Nanobody variants against a bacterial SCO family protein

The site on this SCO family protein from Pseudomonadota mixes helices with loops, and aromatic side chains with polar and charged ones. The chemical problem is to cover such a surface closely while compensating the polar groups that lose their water.

Target sequence: MIRRAFLLLACLALSACHHTLSPQDVSVAGLVPDLAFNMTDVNTGKPVSAADFKGEVTLLFFGYTNCTDECPATMYNAARVLKQMGDAAAKVRVVFVTVDPDRDTPAVLAKYTSQFGPNFVGLRGTADQLYALARRYRVVFSVSKTPVYTVSHSAAVYVFNARGKPQFIIAGLDTNTPDIAGIAADIADVVKQ

Starting nanobody (VHH): AVQLQASGGGFVQPGGSLRLSCAASGFTDNILGMGWFRQAPGKEREFVSYISLYGDYKYYEDSVKGRFTISRDNSKNTVYLQMNSLRAEDTATYYCAAKDFTPGGNFFDGPNYWGQGTQVTVSS

Computed backbone of the complex, before any changes:
Amino acid sequence: MIRRAFLLLACLALSACHHTLSPQDVSVAGLVPDLAFNMTDVNTGKPVSAADFKGEVTLLFFGYTNCTDECPATMYNAARVLKQMGDAAAKVRVVFVTVDPDRDTPAVLAKYTSQFGPNFVGLRGTADQLYALARRYRVVFSVSKTPVYTVSHSAAVYVFNARGKPQFIIAGLDTNTPDIAGIAADIADVVKQ
Amino acid sequence: AVQLQASGGGFVQPGGSLRLSCAASGFTDNILGMGWFRQAPGKEREFVSYISLYGDYKYYEDSVKGRFTISRDNSKNTVYLQMNSLRAEDTATYYCAAKDFTPGGNFFDGPNYWGQGTQVTVSS
């Protein structure tokens, strides 16, 4: 009995020594370039680049305000991740880039992102600026106005450390079963870098 | 479903103060934020103030900035509107409102849930 209890305690101790990425976080070392863009921050009206986000962990997400499922789920679950992180969330910025600037005017996008909290910022740009950013990260999107106004986009969230270095992609924030605790722990490790 | 119960309205002289309360109950886990609208007789309902889920991101309509303060007590799921330096034009029915993560829209143009109003009357 004592020997079995000792072995169970040792197994639990070994498990507590490891932190592995959530199954919903996919490492992108060597596959994603450093954070870089030229856009407009809709809350300030000022041009911004990746340099303005140095010192913070950046969660980069492409979406639009009329999105019915993926964008609100992703944004809601990102807010839940930040809540789980506690004080460490102060070092995190969630960057929402609109792929539909014709409908996502500065006022619309500012109101949309602001409702999720102070960590959330909306970025908007010209067609050329948006295309350059989407191409850099291999984000596919389209806007078709006929026969029905249709927008498609990637649901992935790209995570960059405080120096703008890519860390992983979060693949599960748009789902009903997001690994909030695991994703929060992974981002917290990035904050500690 | 979310239920919103607003209270704290009343009669006050110009320059006076009131504090409105809005308690949320039901399935509150998916609430993005809460706030206040108001409607004066014969006018359209207008946005007054908003506070985000995390308590510190606050929005105010320009005419109330510096006079009204929105706050939240997370342990009670209650939002407060402290209204100071009240003016006759602040007379209205005040409605508590909430937005959840239902797709589309935003709090400022279309919240999902409404409480019954509470009357604020500012009269000399």

All structures and binding changes here come from a computational model, and none is measured at the bench. Numbering is sequential along each chain and follows no antibody scheme. Each step mutates the template, meaning the best design so far.

1. S52Y/G105I enlarges a CDR2 serine and a CDR3 glycine. The starting design has no reliable placement on the target, so its contacts are unknown. If the binder takes on this pair, its engagement with the target will likely be impaired. The variant cannot be placed either, leaving no structural explanation.

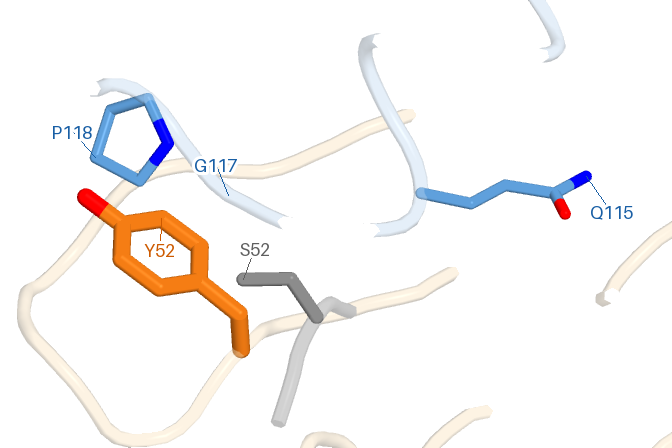
S52Y near target Q115, G117 and P118, with the old side chain gray, the new one orange and target residues blue. The close-ups each come from a single predicted structure, whose polar contacts are dashed; some don't hold up in repeat predictions, and the text doesn't count them.

2. N106Y/F108D trades an amide for a ring and a ring for an acid in CDR3, again without known partners. After these mutations, predicted affinity is lower. The binding geometry stays unresolved, and the two effects cannot be separated.

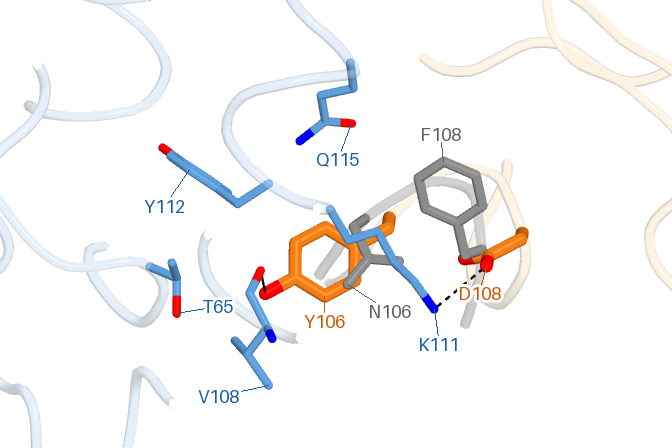
N106Y/F108D with target T65, V108, K111, Y112 and Q115.

3. Y50E/Y54L replaces two CDR2 tyrosines with an acid and an aliphatic residue. Per the model, the pair probably impairs recognition of the target. No trustworthy complex emerges to show why.

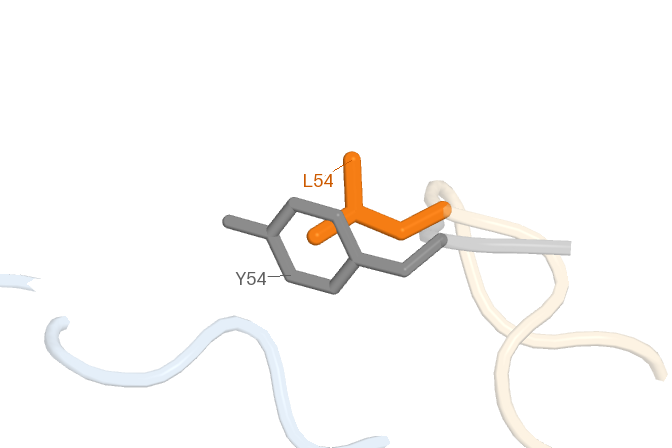
Y54L in a superposition of the two binders, with no target residue near enough to draw.

4. Y59N/K99L shortens a CDR2 side chain and removes a positive charge from CDR3. Applied to this template, it yields what is predicted to be a looser binder. Contacts remain too uncertain to interpret.

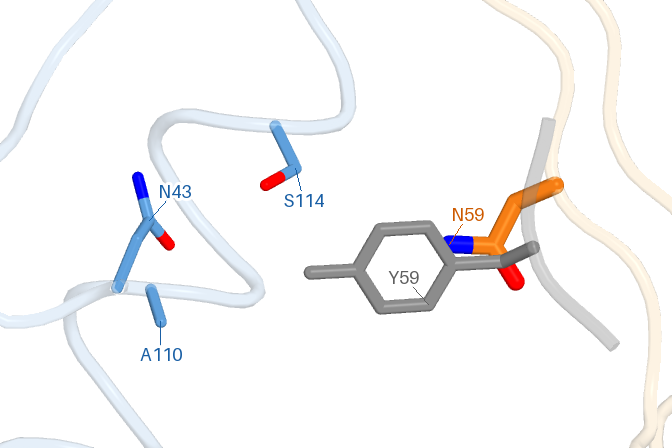
Y59N with target N43, A110 and S114.

5. Y57T/N106V puts small beta-branched residues into CDR2 and CDR3. The computed entry for this pair is a regression from the template. Neither design settles convincingly on the target, so the cause is open.

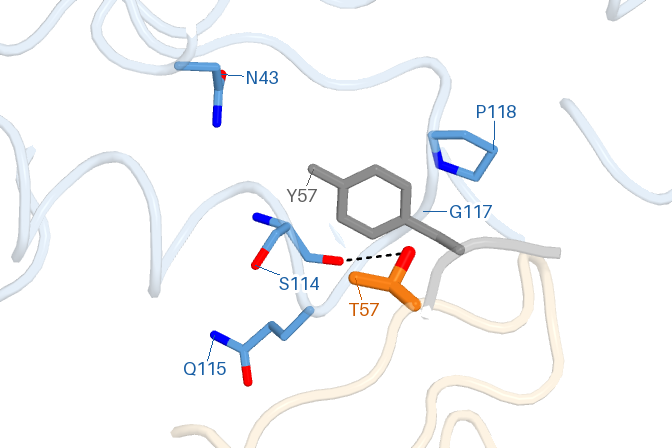
Y57T with target N43, S114, Q115, G117 and P118.

6. D109I swaps a CDR3 carboxylate for a hydrophobic side chain. Versus the template, this variant is probably the weaker binder. The single mutation shows a preference for aspartate over isoleucine, though there is no dependable pose to explain it. The starting design remains the template.

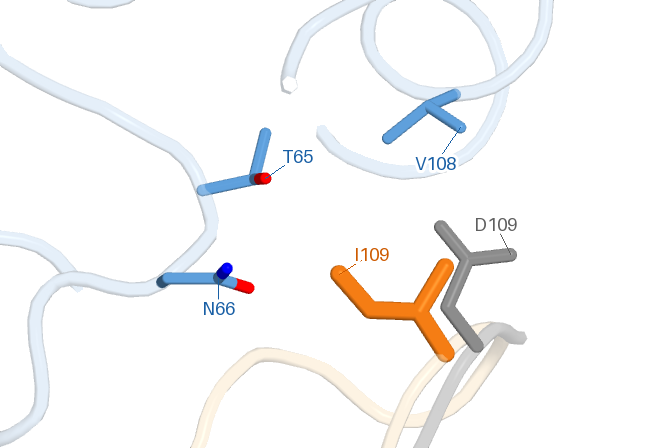
D109I in superposition, with target T65, N66 and V108.

7. Y54I/F101Q replaces an aromatic residue in each of CDR2 and CDR3, neither with assignable contacts. If the binder takes on both, its engagement will likely be greatly enhanced. The complex is now well defined: binder I54 lies against target Y76, A79, R80 and K83, and binder Q101 against target P72 and Y76. Isoleucine plausibly suits a helical patch formed by a ring, a methyl group and the aliphatic stems of two basic residues. Credit belongs to the pair, which is carried forward as the template.

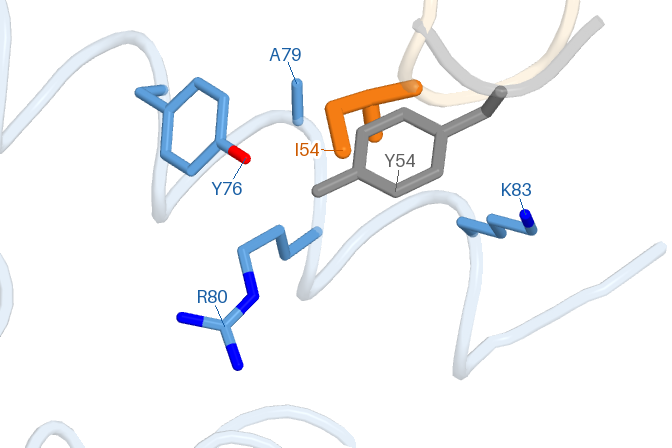
Y54I in superposition, with target Y76, A79, R80 and K83.

8. I54F/N106Y introduces two rings. In the template, I54 occupies that helical patch and N106 rests on target K111. After the mutations, modelled affinity is much lower, and the binder loses its defined placement. An aromatic residue at 54 may fit poorly, as the starting tyrosine would also suggest, but N106Y could equally be responsible.

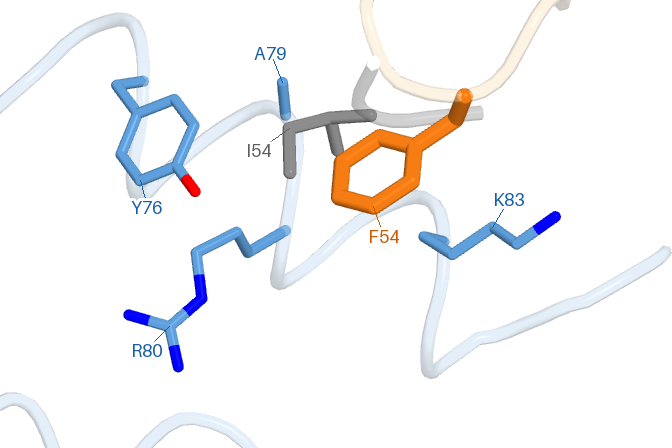
I54F with target Y76, A79, R80 and K83.

9. Y59R/F108L alters binder Y59, which hydrogen-bonds to the backbone of target S114, and binder F108, which lies against target K111, S114 and Q115. Per the model, the pair probably impairs recognition severely. No credible pose remains. Both rings meet the same target helix, so replacing them together may remove too much support there.

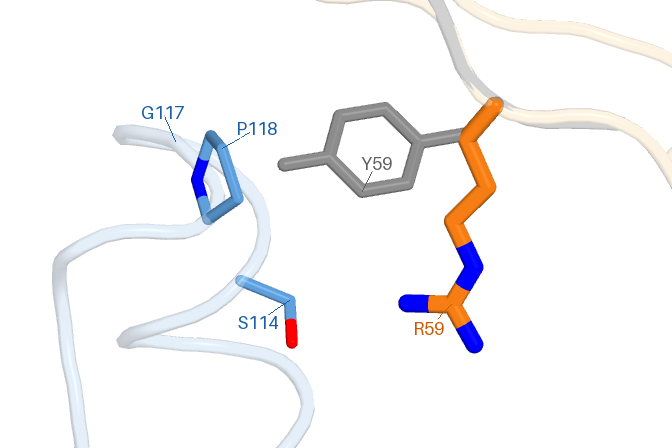
Y59R in superposition, with target S114, G117 and P118.

10. P103R replaces a CDR3 proline that sits against target N66 and T68. Applied to the template, it yields a binder predicted to be tighter. R103 only grazes target C67, T68 and P72, but its neighbours rearrange. Binder T102 and G105 gain backbone-to-backbone hydrogen bonds with target D69 and T65 respectively, while binder G104 gives up its bond to T65. Binder Y59 also settles against target S114. The benefit may therefore come from lifting proline's constraint on the loop more than from arginine itself. This variant becomes the template.

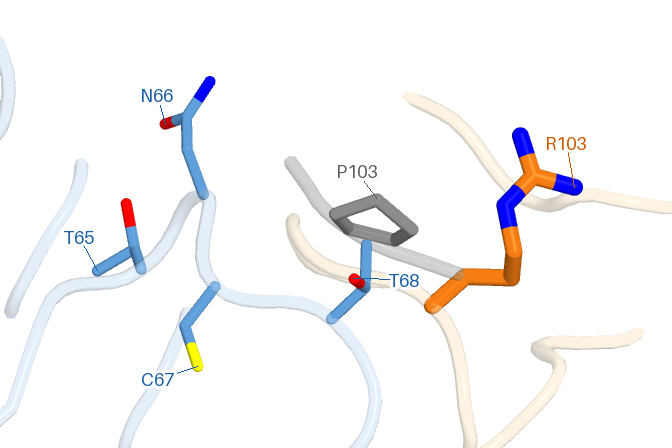
P103R with target T65, N66, C67 and T68.

11. L32I/N106D changes L32 in CDR1, which contacts target Y76, Q115 and F116, and N106, which contacts target K111. The computed entry is a large regression from the template. Both new residues keep the same partners. Binder D29 gains a backbone hydrogen bond to target Y76, and binder T102 loses its bond to target D69. These small shifts do not explain so large a drop, but placing an acid beside a lysine evidently guarantees no gain.

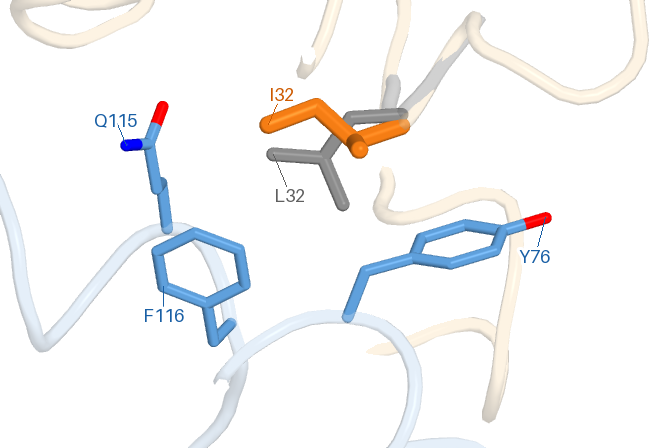
L32I with target Y76, Q115 and F116.

12. I54L/Q101I changes two binder residues that touch target Y76, with I54 also covering target A79, R80 and K83. Versus the template, this variant is probably by far the weaker binder. L54 loses target Y76 but makes a backbone hydrogen bond to K83, while I101 touches target P72 and Y76. Binder L53 and Y57 pick up target Y76 and S114 respectively, and binder Y59 loses both its hydrogen bond and its packing at S114. A shift of CDR2 may be the cost, although neither mutation is isolated.

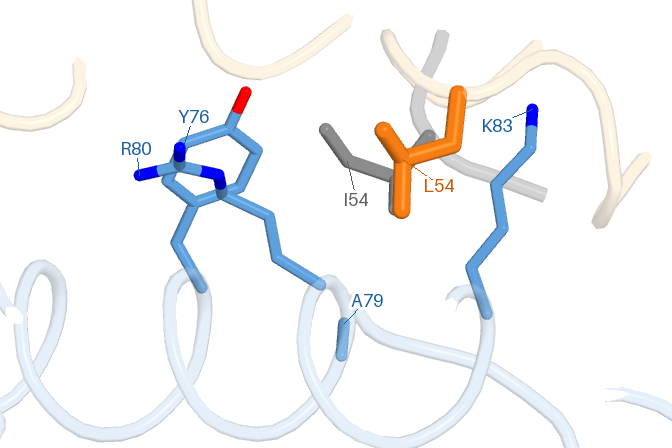
I54L with target Y76, A79, R80 and K83.

13. R103Y exchanges the arginine that skims target C67, T68 and P72 for a neutral ring. If the binder takes on R103Y, its engagement will likely be preserved at about the same level. Y103 merely brushes target C67 and P72. The similar result for such different residues suggests that neither side chain contributes much. The template keeps R103.

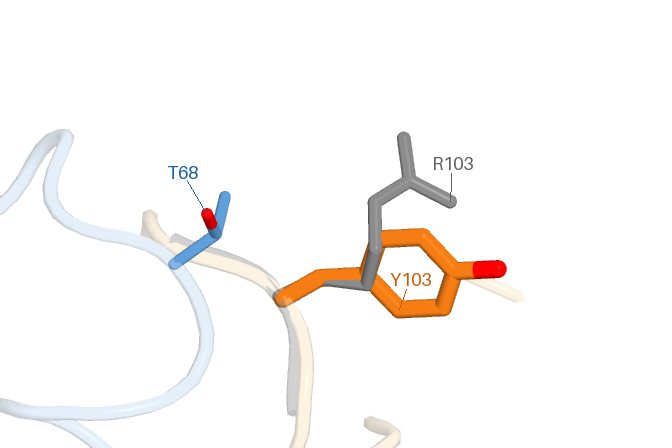
R103Y with target T68.

14. Y57M/F108N removes two binder rings: Y57 lies on target G117 and P118, and F108 on target K111 and Q115. After the mutations, expected affinity is much lower. M57 retains only target G117, and N108 hardly reaches K111. Binder L32 loses target Q115 and F116, and binder Y50 loses its hydrogen bond to the Q115 backbone. New hydrogen bonds form from binder S52 and Y59 to target Q115 and from binder Q101 to target D69, but apparently cannot make up for the lost packing.

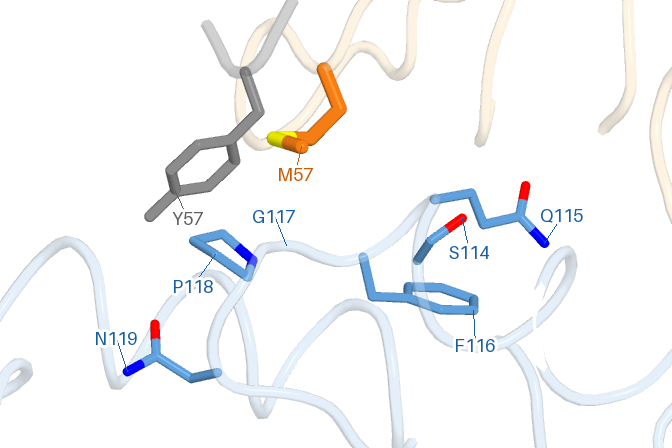
Y57M with the target stretch from S114 to N119.

15. K58T/R103G removes two positive charges from the binder. K58 has no persistent partner, and R103 lightly touches target C67, T68 and P72. Per the model, the pair probably enhances recognition. T58 also lacks a steady contact, whereas G103 forms a backbone-to-backbone hydrogen bond with target T68. Binder T102 releases target D69, while binder N30 gains target Y76 and binder F108 regains target S114. Glycine may let the two backbones fit together more closely, though an indirect effect of K58T is not excluded. Both mutations enter the template.

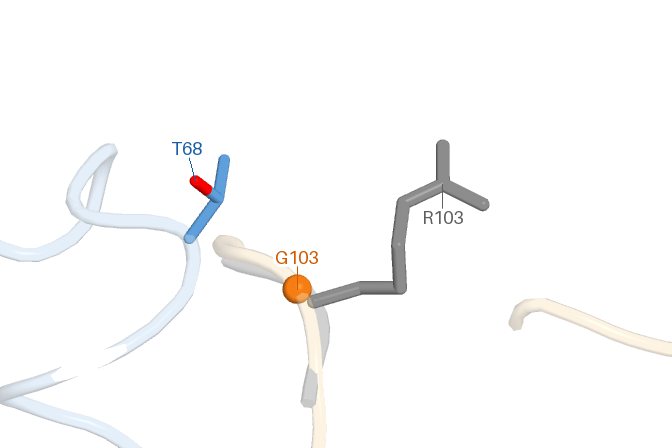
R103G with target T68.

16. Q101I/N106G removes two CDR3 amides, Q101 against target Y76 and N106 against target K111. Applied to the template, it yields a binder predicted to be looser. I101 touches target P72 as well as Y76, but G106 makes only glancing contact with target Y112 and Q115. Binder G105 loses its backbone hydrogen bond to target Q115, and binder D109 no longer packs against target K111. N106 may help organize this stretch, although Q101I also appears in the unfavorable pair of step 12. The template is unchanged.

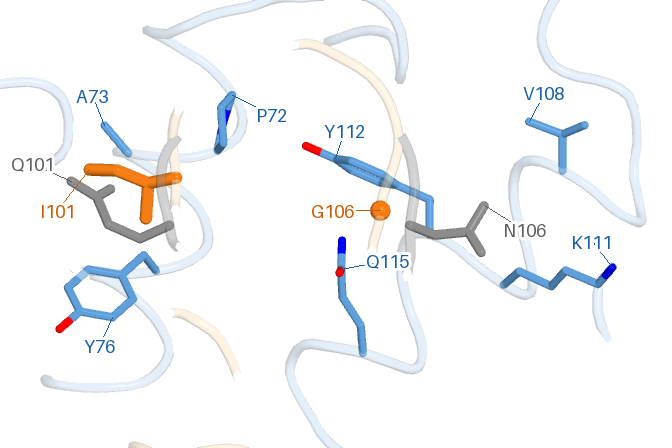
Q101I/N106G with target P72, Y76, K111, Y112 and Q115 among the residues drawn.

The best design overall is that of step 15. It carries Y54I/K58T/F101Q/P103G relative to the start, is predicted to bind far better, and has a confidently modelled interface.

Final sequence: AVQLQASGGGFVQPGGSLRLSCAASGFTDNILGMGWFRQAPGKEREFVSYISLIGDYTYYEDSVKGRFTISRDNSKNTVYLQMNSLRAEDTATYYCAAKDQTGGGNFFDGPNYWGQGTQVTVSS

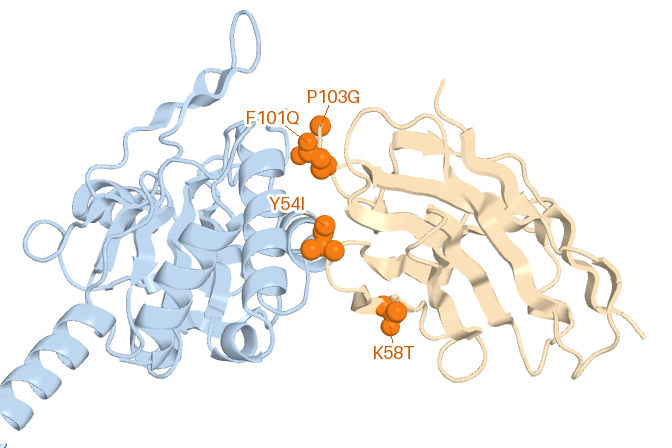
The whole final complex, with the target pale blue, the binder pale orange and side chains that differ from the start as orange spheres.

The predictions favor a binder that meets three parts of this target. On the helix bearing target Y76, A79, R80 and K83, they favor a compact, branched isoleucine at binder position 54 together with glutamine at 101, while binder N30 adds packing on Y76. Designs with leucine or an aromatic residue at 54, or isoleucine at 101, fare worse, always alongside another change.

Along the target loop from T65 to T68, they favor backbone pairing. Binder G103, G104 and G105 hydrogen-bond to the main chain of target T68, C67 and T65 respectively. Position 103 seems to need freedom more than a side chain, so proline is best avoided there.

From target K111 to P118, they favor aromatic and aliphatic packing backed by polar contacts. Binder Y50 and Y59 hydrogen-bond to the backbone of target Q115 and S114, binder Y57 covers G117 and P118, and binder L32 meets Q115 and F116. Binder F108 spans target K111, S114 and Q115, while binder N106 rests on K111 and binder D109 forms a salt bridge with it. The predictions argue for keeping that acid and, on the less direct evidence of paired mutations, against replacing N106 or trading these rings for nonaromatic side chains.